Biochemist: The target is the SMC-Scp complex subunit ScpB: MVTPIEDELKAKIEAALFMSSEAITLRQIAKIVGRRSEIVARAIHELKETLHDSHRGVYLIENSQGYQLRVKPEFVSIVRPLTPYQDLSRGLLRVLALIAYKQPITQSEVVKVIGNRGYAYVKKLESRGLIGTIKQGRTKALVATKEFANYFGLEDVNDLRKFFEDMAGGEVSETGINQPGSNVPSEGTEESS

The starting minibinder is: MSISGLSKEERERQDRRYSYMADAVMYLILLLAPNSTLMILYGLTREEVKEKAKEYWEEVEKA

Predicted complex (target, then binder):
């Protein structure tokens, strides 16, 4: 005999899925809401059908990692400004990456690599405070700023090079990518900046 | 800053190397982002980002 699933149980499950930015398993959800997995599985399926109907902005997916709420594809464009890295297109990010890794680097050197769109990209990155200039003799060179480091959760722009060298050396950090930091004490190389 | 002594071909080779490096580092920076940001803004999974970073870094080493 199939009994109706309580609206309160479905609401608790929805709240759990909302608070988690990662997929969570059936077992984890069941522990959170304090109910048997069989009942929770039924409640999840009913919630999924409810979210599938029109007038809802999110939907529920199941993958190998568990259950997750996602923004419906038709609404992605209106929520894009709320995500981190808004307004950092692949082209902008590519220019930023070049500067951060090769700094100090002149704008003409950037344009040789990126093409003429590099002028506009550099201007936009400067306006965002992610890059700045230093004097290098009679010319000016571009560098990543402290704001760049803050934006990506780094203590120092030079930590970026160490992070990338660790990744390029084939080591996958077990300390998590969301925690960019030096795991190797280093003698600071004096770098003009 | 000009580097005298480099041939046109050597400068073009260096520019290609920097281009591959820019792409490799871009994908490595993306690894700092949450999974939802990768999907929403860039249409990428974390696994795709790792594979792209590796592919471009190999091109840097070849150049």
């Amino acid at each position: 005999m199939v009994t109706p699933i309580e609206d309160e149980l479905k609401a608790k499950i929805e709240a759990a899925l909302f608070m988690s930015s990662e997929a969570i398993t059936l077992r984890q959800i069941a522990k959170i809401v304090g109910r048997r997995s069989e009942i929770v599985a039924r409640a999840i399926h009913e919630l999924k059908e409810t979210l599938h109907d029109s007038h809802r902005g999110v939907y529920l997916i199941e993958n190998s990692q568990g259950y997750q709420l996602r923004v419906k594809p038709e609404f992605v464009s209106i929520v894009r400004p709320l995500t981190p890295y808004q307004d950092l297109s692949r082209g902008l990010l590519r220019v930023l990456a070049l500067i951060a890794y090769k700094q100090p680097i002149t704008q003409s050197e950037v344009v040789k690599v990126i093409g003429n769109r590099g002028y506009a990209y550099v201007k936009k990155l400067e306006s965002r405070g992610l890059i700045g200039t230093i004097k290098q003799g009679r010319t000016k060179a571009l560098v990543a700023t402290k704001e760049f480091a803050n934006y990506f959760g780094l203590e120092d722009v030079n930590d970026l090079r160490k992070f990338f060298e660790d990744m390029a050396g084939g080591e996958v950090s077990e300390t998590g990518i969301n925690q960019p930091g030096s795991n190797v004490p280093s003698e600071g190389t004096e770098e003009s900046s | 800053m000009s580097i005298s002594g480099l041939s046109k071909e050597e400068r073009e080779r260096q520019d290609r190397r920097y281009s591959y490096m820019a792409d490799a580092v871009m994908y490595l920076i993306l690894l700092l982002a949450p999974n939802s940001t990768l999907m929403i803004l860039y249409g990428l999974t974390r696994e795709e980002v790792k594979e792209k970073a590796k592919e471009y870094w190999e091109e840097v080493e070849k150049a």

Structural biologist: All structures and outcomes here are computed, reflecting how good each interface looks in prediction, without experimental support.

Biochemist: The first round is L28Q. The binder's Leu28, in its first helix, rests against target Phe164 and Met167. What happens?

Structural biologist: The variant is predicted to bind more tightly and becomes the current lead. Gln28 keeps both contacts, reaches target Phe163 and hydrogen-bonds to the Phe164 backbone. That polar anchor probably helps, though hydrogen bonds also rearrange elsewhere.

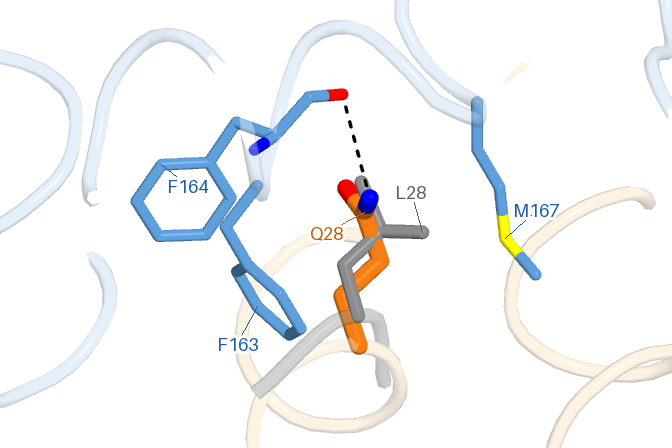
L28Q, with the old side chain gray, the new one orange, and target Phe163, Phe164 and Met167 blue. Each close-up shows one of several predicted models, with close polar atoms joined by dashes; the description keeps to bonds found in a majority of the models.

Biochemist: What about M26R, I29M and L32V together? Binder Met26 touches target Arg90, Leu93 and Arg94, while binder Ile29 and Leu32 share a hydrophobic patch around target Phe152.

Structural biologist: They rank far lower, with no reliable placement of the binder. An arginine among arginines may be repelled, but no single change can be blamed.

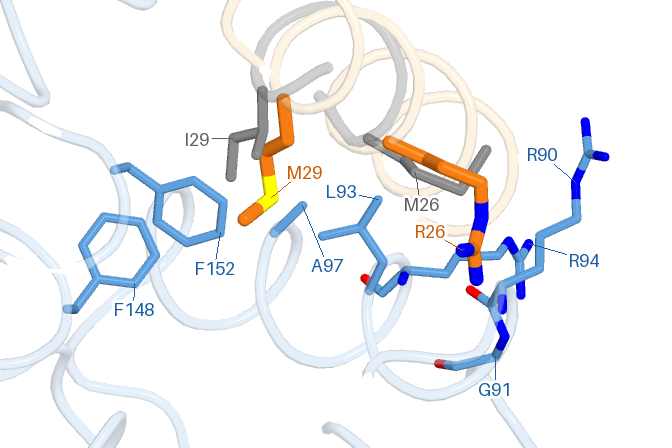
I29M and M26R, overlaid on the earlier pose, near target Arg90, Arg94 and Phe152.

Biochemist: And I29Y alone? Binder Ile29 sits against target Ala97, Phe148, Phe152 and Phe164.

Structural biologist: It is computed to be strongly unfavorable, and no trustworthy complex emerges. Tyrosine is probably too bulky or polar for this pocket.

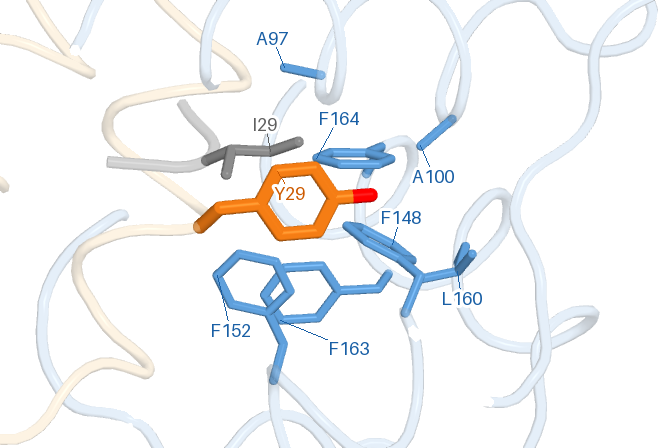
I29Y among target Ala97, Phe148, Phe152 and Phe164.

Biochemist: Next come M21F, L30V and I40E, whose original residues touch target Tyr101, Leu93 and Thr83, respectively.

Structural biologist: This variant is predicted to bind much more weakly. Its placement is uncertain, so contacts cannot tell us which change is responsible.

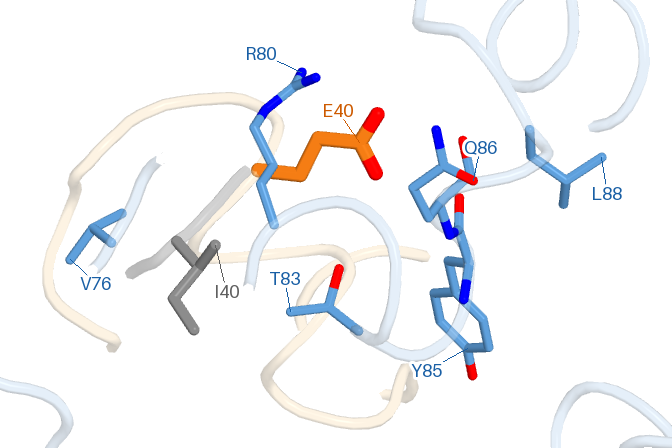
I40E, overlaid on the earlier pose, near target Arg80, Thr83 and Tyr85.

Biochemist: How does A22D fare? Binder Ala22, in the first helix, lies against target Arg94 and Leu98.

Structural biologist: It ranks far lower. The binder shifts, Asp22 only grazes target Val113 and Ile114, and binder Ser19 loses its hydrogen bonds to Arg94. Despite the nearby arginine, this spot seems too tight and nonpolar for a carboxylate.

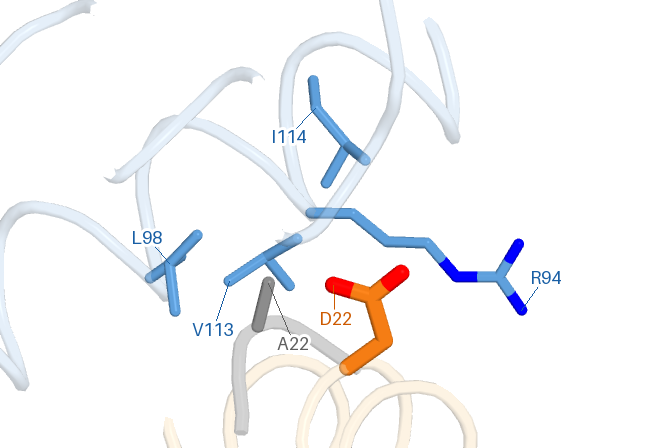
A22D with target Arg94, Leu98, Val113 and Ile114.

Biochemist: What about I29L, where isoleucine meets the target's Ala97 and phenylalanine cluster?

Structural biologist: That change is computed to be favorable and is carried forward. Leu29 keeps those contacts and adds target Leu93, while the binder shifts and its Tyr18 hydrogen-bonds to target Lys102. Leucine has the same volume but branches farther from the backbone, which may fit the pocket better.

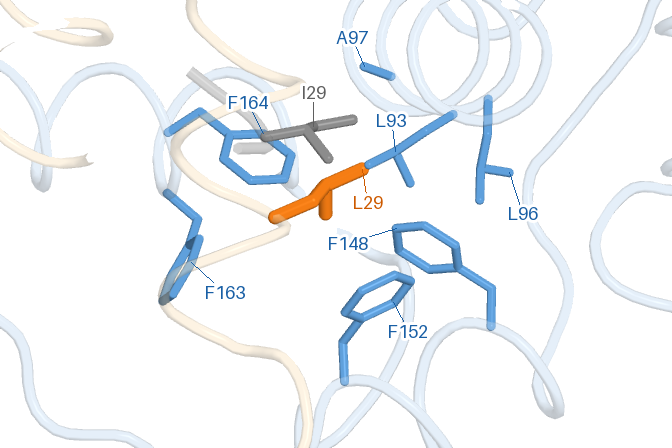
I29L among target Leu93, Ala97, Phe148, Phe152 and Phe164.

Biochemist: And E47L? Binder Glu47, in the third helix, has no consistent partner on the target.

Structural biologist: It ranks lower. Leu47 gains contacts with target Asn63 and Gln65, which doesn't explain the drop, though leucine may be a poor match for those polar neighbors.

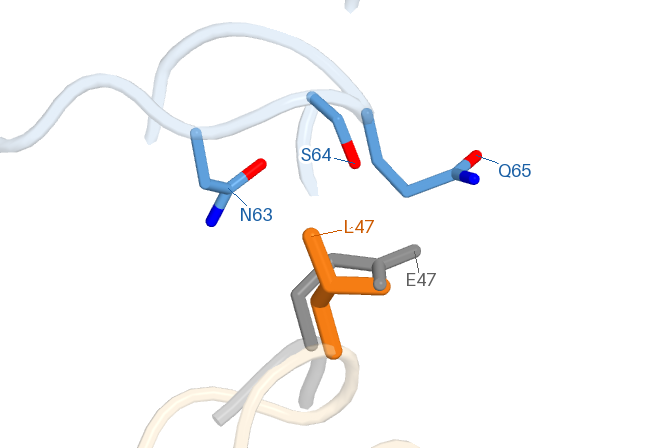
E47L beside target Asn63, Ser64 and Gln65.

Biochemist: A33M alters the loop after the first helix, where binder Ala33 touches target Phe152.

Structural biologist: The ranking is essentially unchanged, so the current lead stays. Met33 reaches target Tyr85 and Leu93, but the binder moves and loses its hydrogen bond to target Lys102. Gains and losses may cancel.

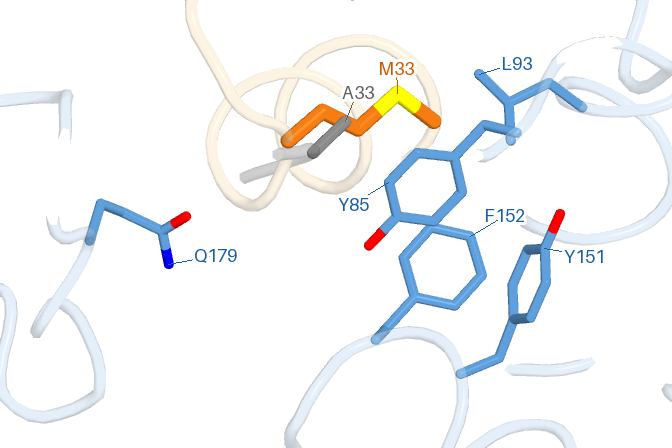
A33M near target Tyr85, Leu93 and Phe152.

Biochemist: What does T45S do? Binder Thr45, in a loop, just brushes target Arg70.

Structural biologist: It ranks about level and isn't kept. Ser45 brushes Arg70 too, and despite new contacts elsewhere, the missing methyl group appears to matter little.

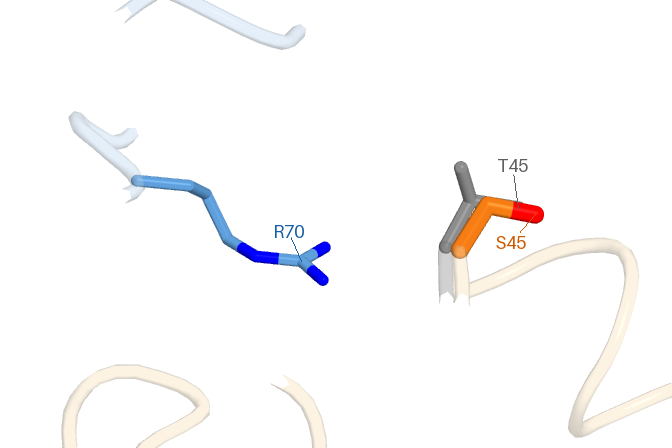
T45S near target Arg70, with the old binder overlaid on the new pose.

Biochemist: Consider A22W, T37I and L44Y. Binder Ala22 touches target Leu98, while binder Thr37 and Leu44 skim target Tyr151 and Arg70, respectively.

Structural biologist: The combination is computed to be highly unfavorable, with no dependable binding arrangement. Tryptophan may overcrowd alanine's space, but this round doesn't isolate it.

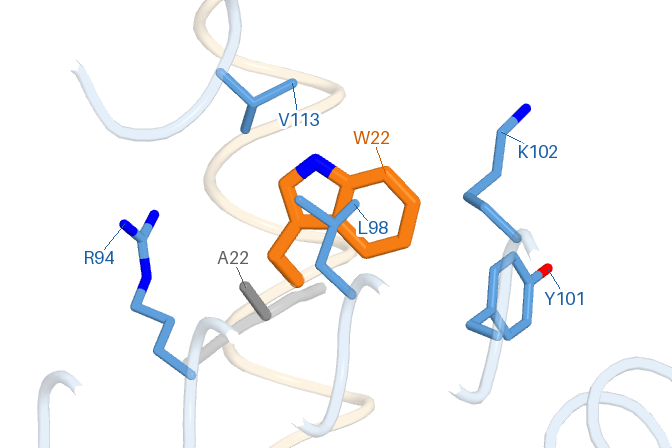
A22W near target Arg94, Leu98 and Tyr101.

Biochemist: And L31I, where the first helix's Leu31 leans on target Met167?

Structural biologist: It is predicted to bind more weakly. Ile31 still meets Met167, but the binder shifts, parting its Tyr18 from target Lys102 and its Ala22 from target Leu98. Branching next to the backbone may disturb how the helix sits.

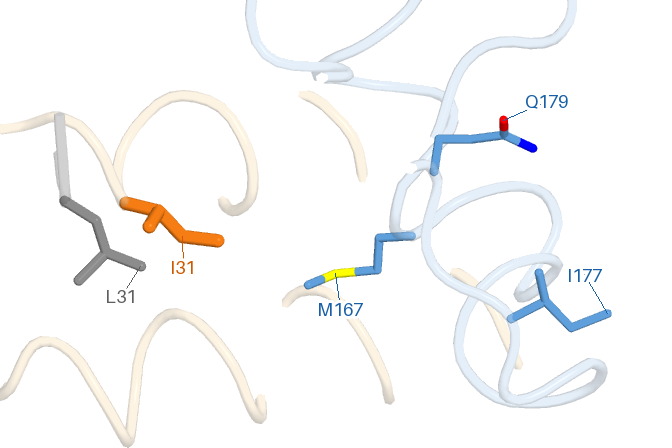
L31I with target Met167, Ile177 and Gln179.

Biochemist: G43L replaces a binder loop glycine that makes no lasting target contact.

Structural biologist: The variant ranks lower, although Leu43 reaches target Pro73 and Val76. The contacts don't account for that; perhaps the loop needs glycine's flexibility.

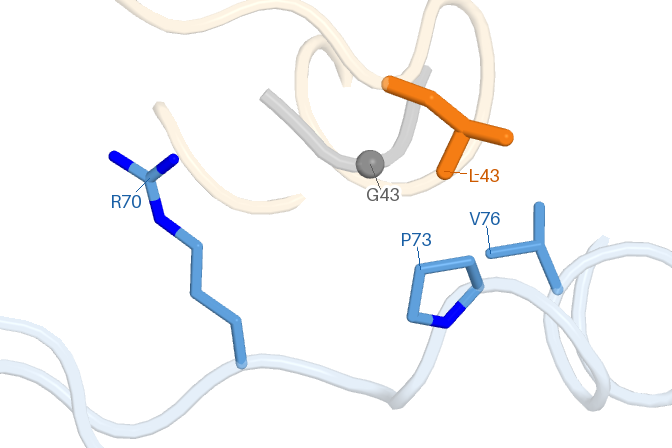
G43L near target Arg70, Pro73 and Val76.

Biochemist: What about Q28S? Binder Gln28 touches target Phe164 and Met167 and hydrogen-bonds to the Phe164 backbone.

Structural biologist: That design is predicted to bind far more weakly. Ser28 keeps both neighbors but loses the hydrogen bond, and the binder moves. Serine is probably too short to reach the backbone or fill the space as glutamine does.

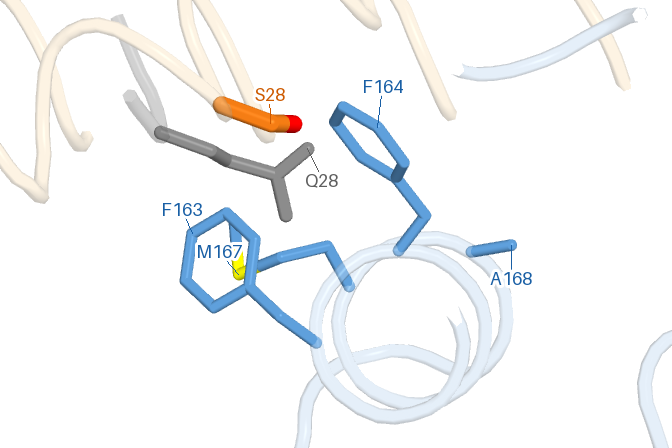
Q28S beside target Phe163, Phe164 and Met167.

Biochemist: Now take Y18D, A33M and L41N. Binder Tyr18 hydrogen-bonds to target Lys102 and touches Val113; binder Ala33 meets target Phe152; and Leu41, in the binder's second helix, meets target Arg80.

Structural biologist: Together they rank higher and become the current lead. In a shifted pose, Asp18 forms a salt bridge with Lys102, Met33 contacts target Leu93 and Phe152, and Asn41 hydrogen-bonds to target Thr83 and touches Gln86. Since A33M alone is neutral, the new polar pairings plausibly help, but their shares can't be separated.

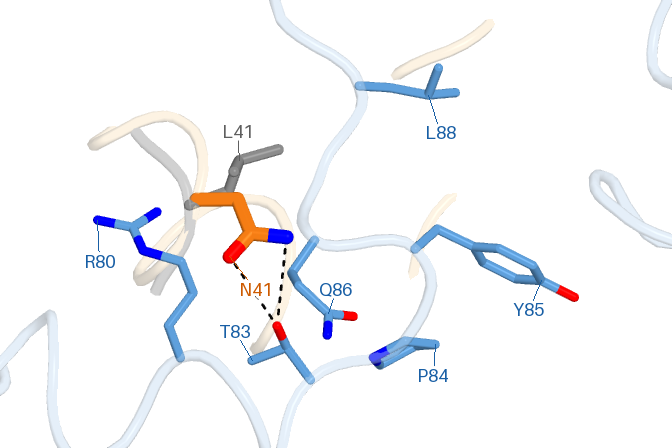
L41N near target Arg80, Thr83 and Gln86.

Biochemist: How about A22D, V25K and G43W? Binder Ala22 touches target Arg94 and Leu98, binder Val25 touches target Ala97, Tyr101 and Phe164, and binder Gly43's backbone hydrogen-bonds to target Arg70.

Structural biologist: They are computed to be very unfavorable. Trp43 adds contacts, but Asp22 hardly engages, Lys25 loses Ala97, and the shifted binder gives up its salt bridge to target Lys102. Charges on the helix's hydrophobic face are a likely cause, consistent with A22D alone.

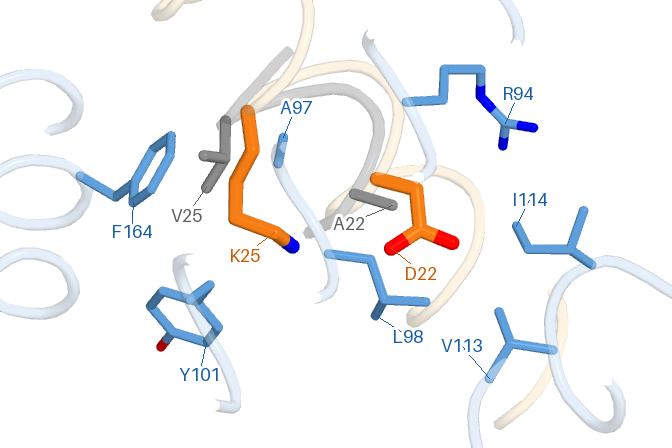
V25K and A22D near target Arg94, Ala97, Leu98 and Tyr101.

Biochemist: And L29Y? Binder Leu29 nestles among target Leu93, Ala97 and the phenylalanines.

Structural biologist: It ranks far lower. Tyr29 stays in the pocket, trading target Leu93 for Leu96. That swap explains little, but as with I29Y, burying a larger ring and its hydroxyl is probably costly.

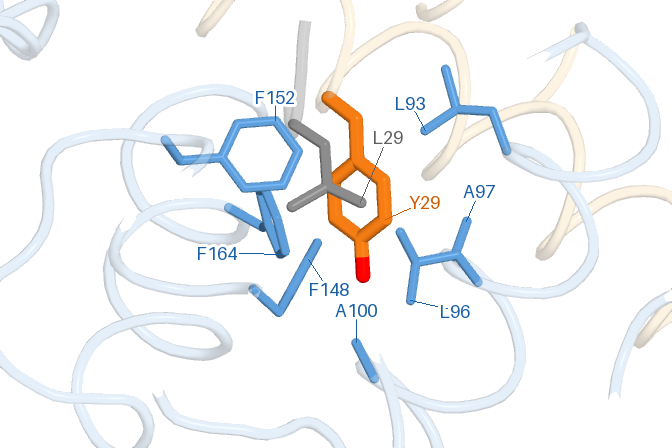
L29Y among target Leu93, Leu96, Phe148, Phe152 and Phe164.

Biochemist: What about T37R? Binder Thr37, in the second helix, hydrogen-bonds to the backbone of target Pro84.

Structural biologist: The variant is predicted to bind more weakly. Arg37 forms a salt bridge with target Asp87, but the binder shifts and loses contacts with target Pro84, Ser21 and Arg70. The new charge pair apparently doesn't repay those losses.

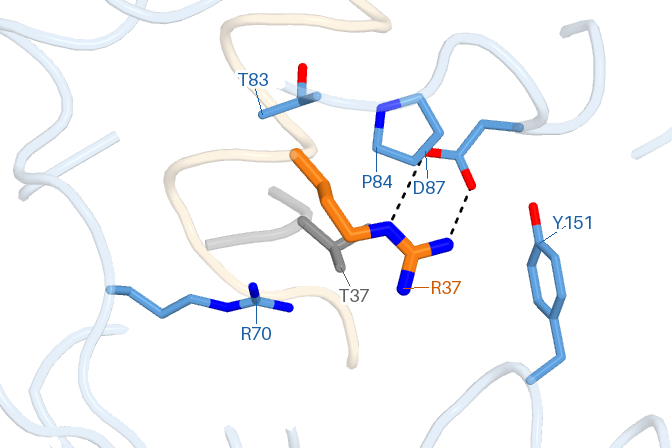
T37R near target Arg70, Pro84 and Asp87.

Biochemist: Which design ranks highest overall?

Structural biologist: The one carrying Y18D, L28Q, I29L, A33M and L41N. It ranks far higher than the start, with a confidently predicted interface: MSISGLSKEERERQDRRDSYMADAVMYQLLLLMPNSTLMINYGLTREEVKEKAKEYWEEVEKA

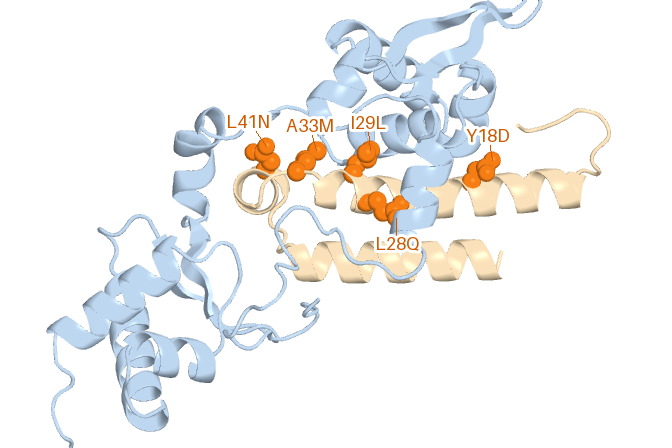
The final complex, with the target pale blue, the binder pale orange and side chains that differ from the start as orange spheres.

Biochemist: So what does this target want from a binder?

Structural biologist: The predictions favor a helix with a closely fitted hydrophobic face: small Ala22 against target Leu98, Val25 and Met26 nearby, and Leu29 in the target's phenylalanine pocket. Around that face, they favor well-placed polar groups. Binder Ser19 and Asp23 engage target Arg94, binder Asp18 pairs with target Lys102, and binder Gln28 reaches the backbone of target Phe164. From the second helix, Thr37 and Asn41 hydrogen-bond to the target loop at Pro84 and Thr83.

On the binder, the predictions disfavor aspartate at 22, tyrosine at 29 and a short serine at 28 most strongly, followed by isoleucine at 31, arginine at 37 and leucine at 43 or 47. They appear to reward side chains that match the local shape and polarity more than ones that simply add contacts.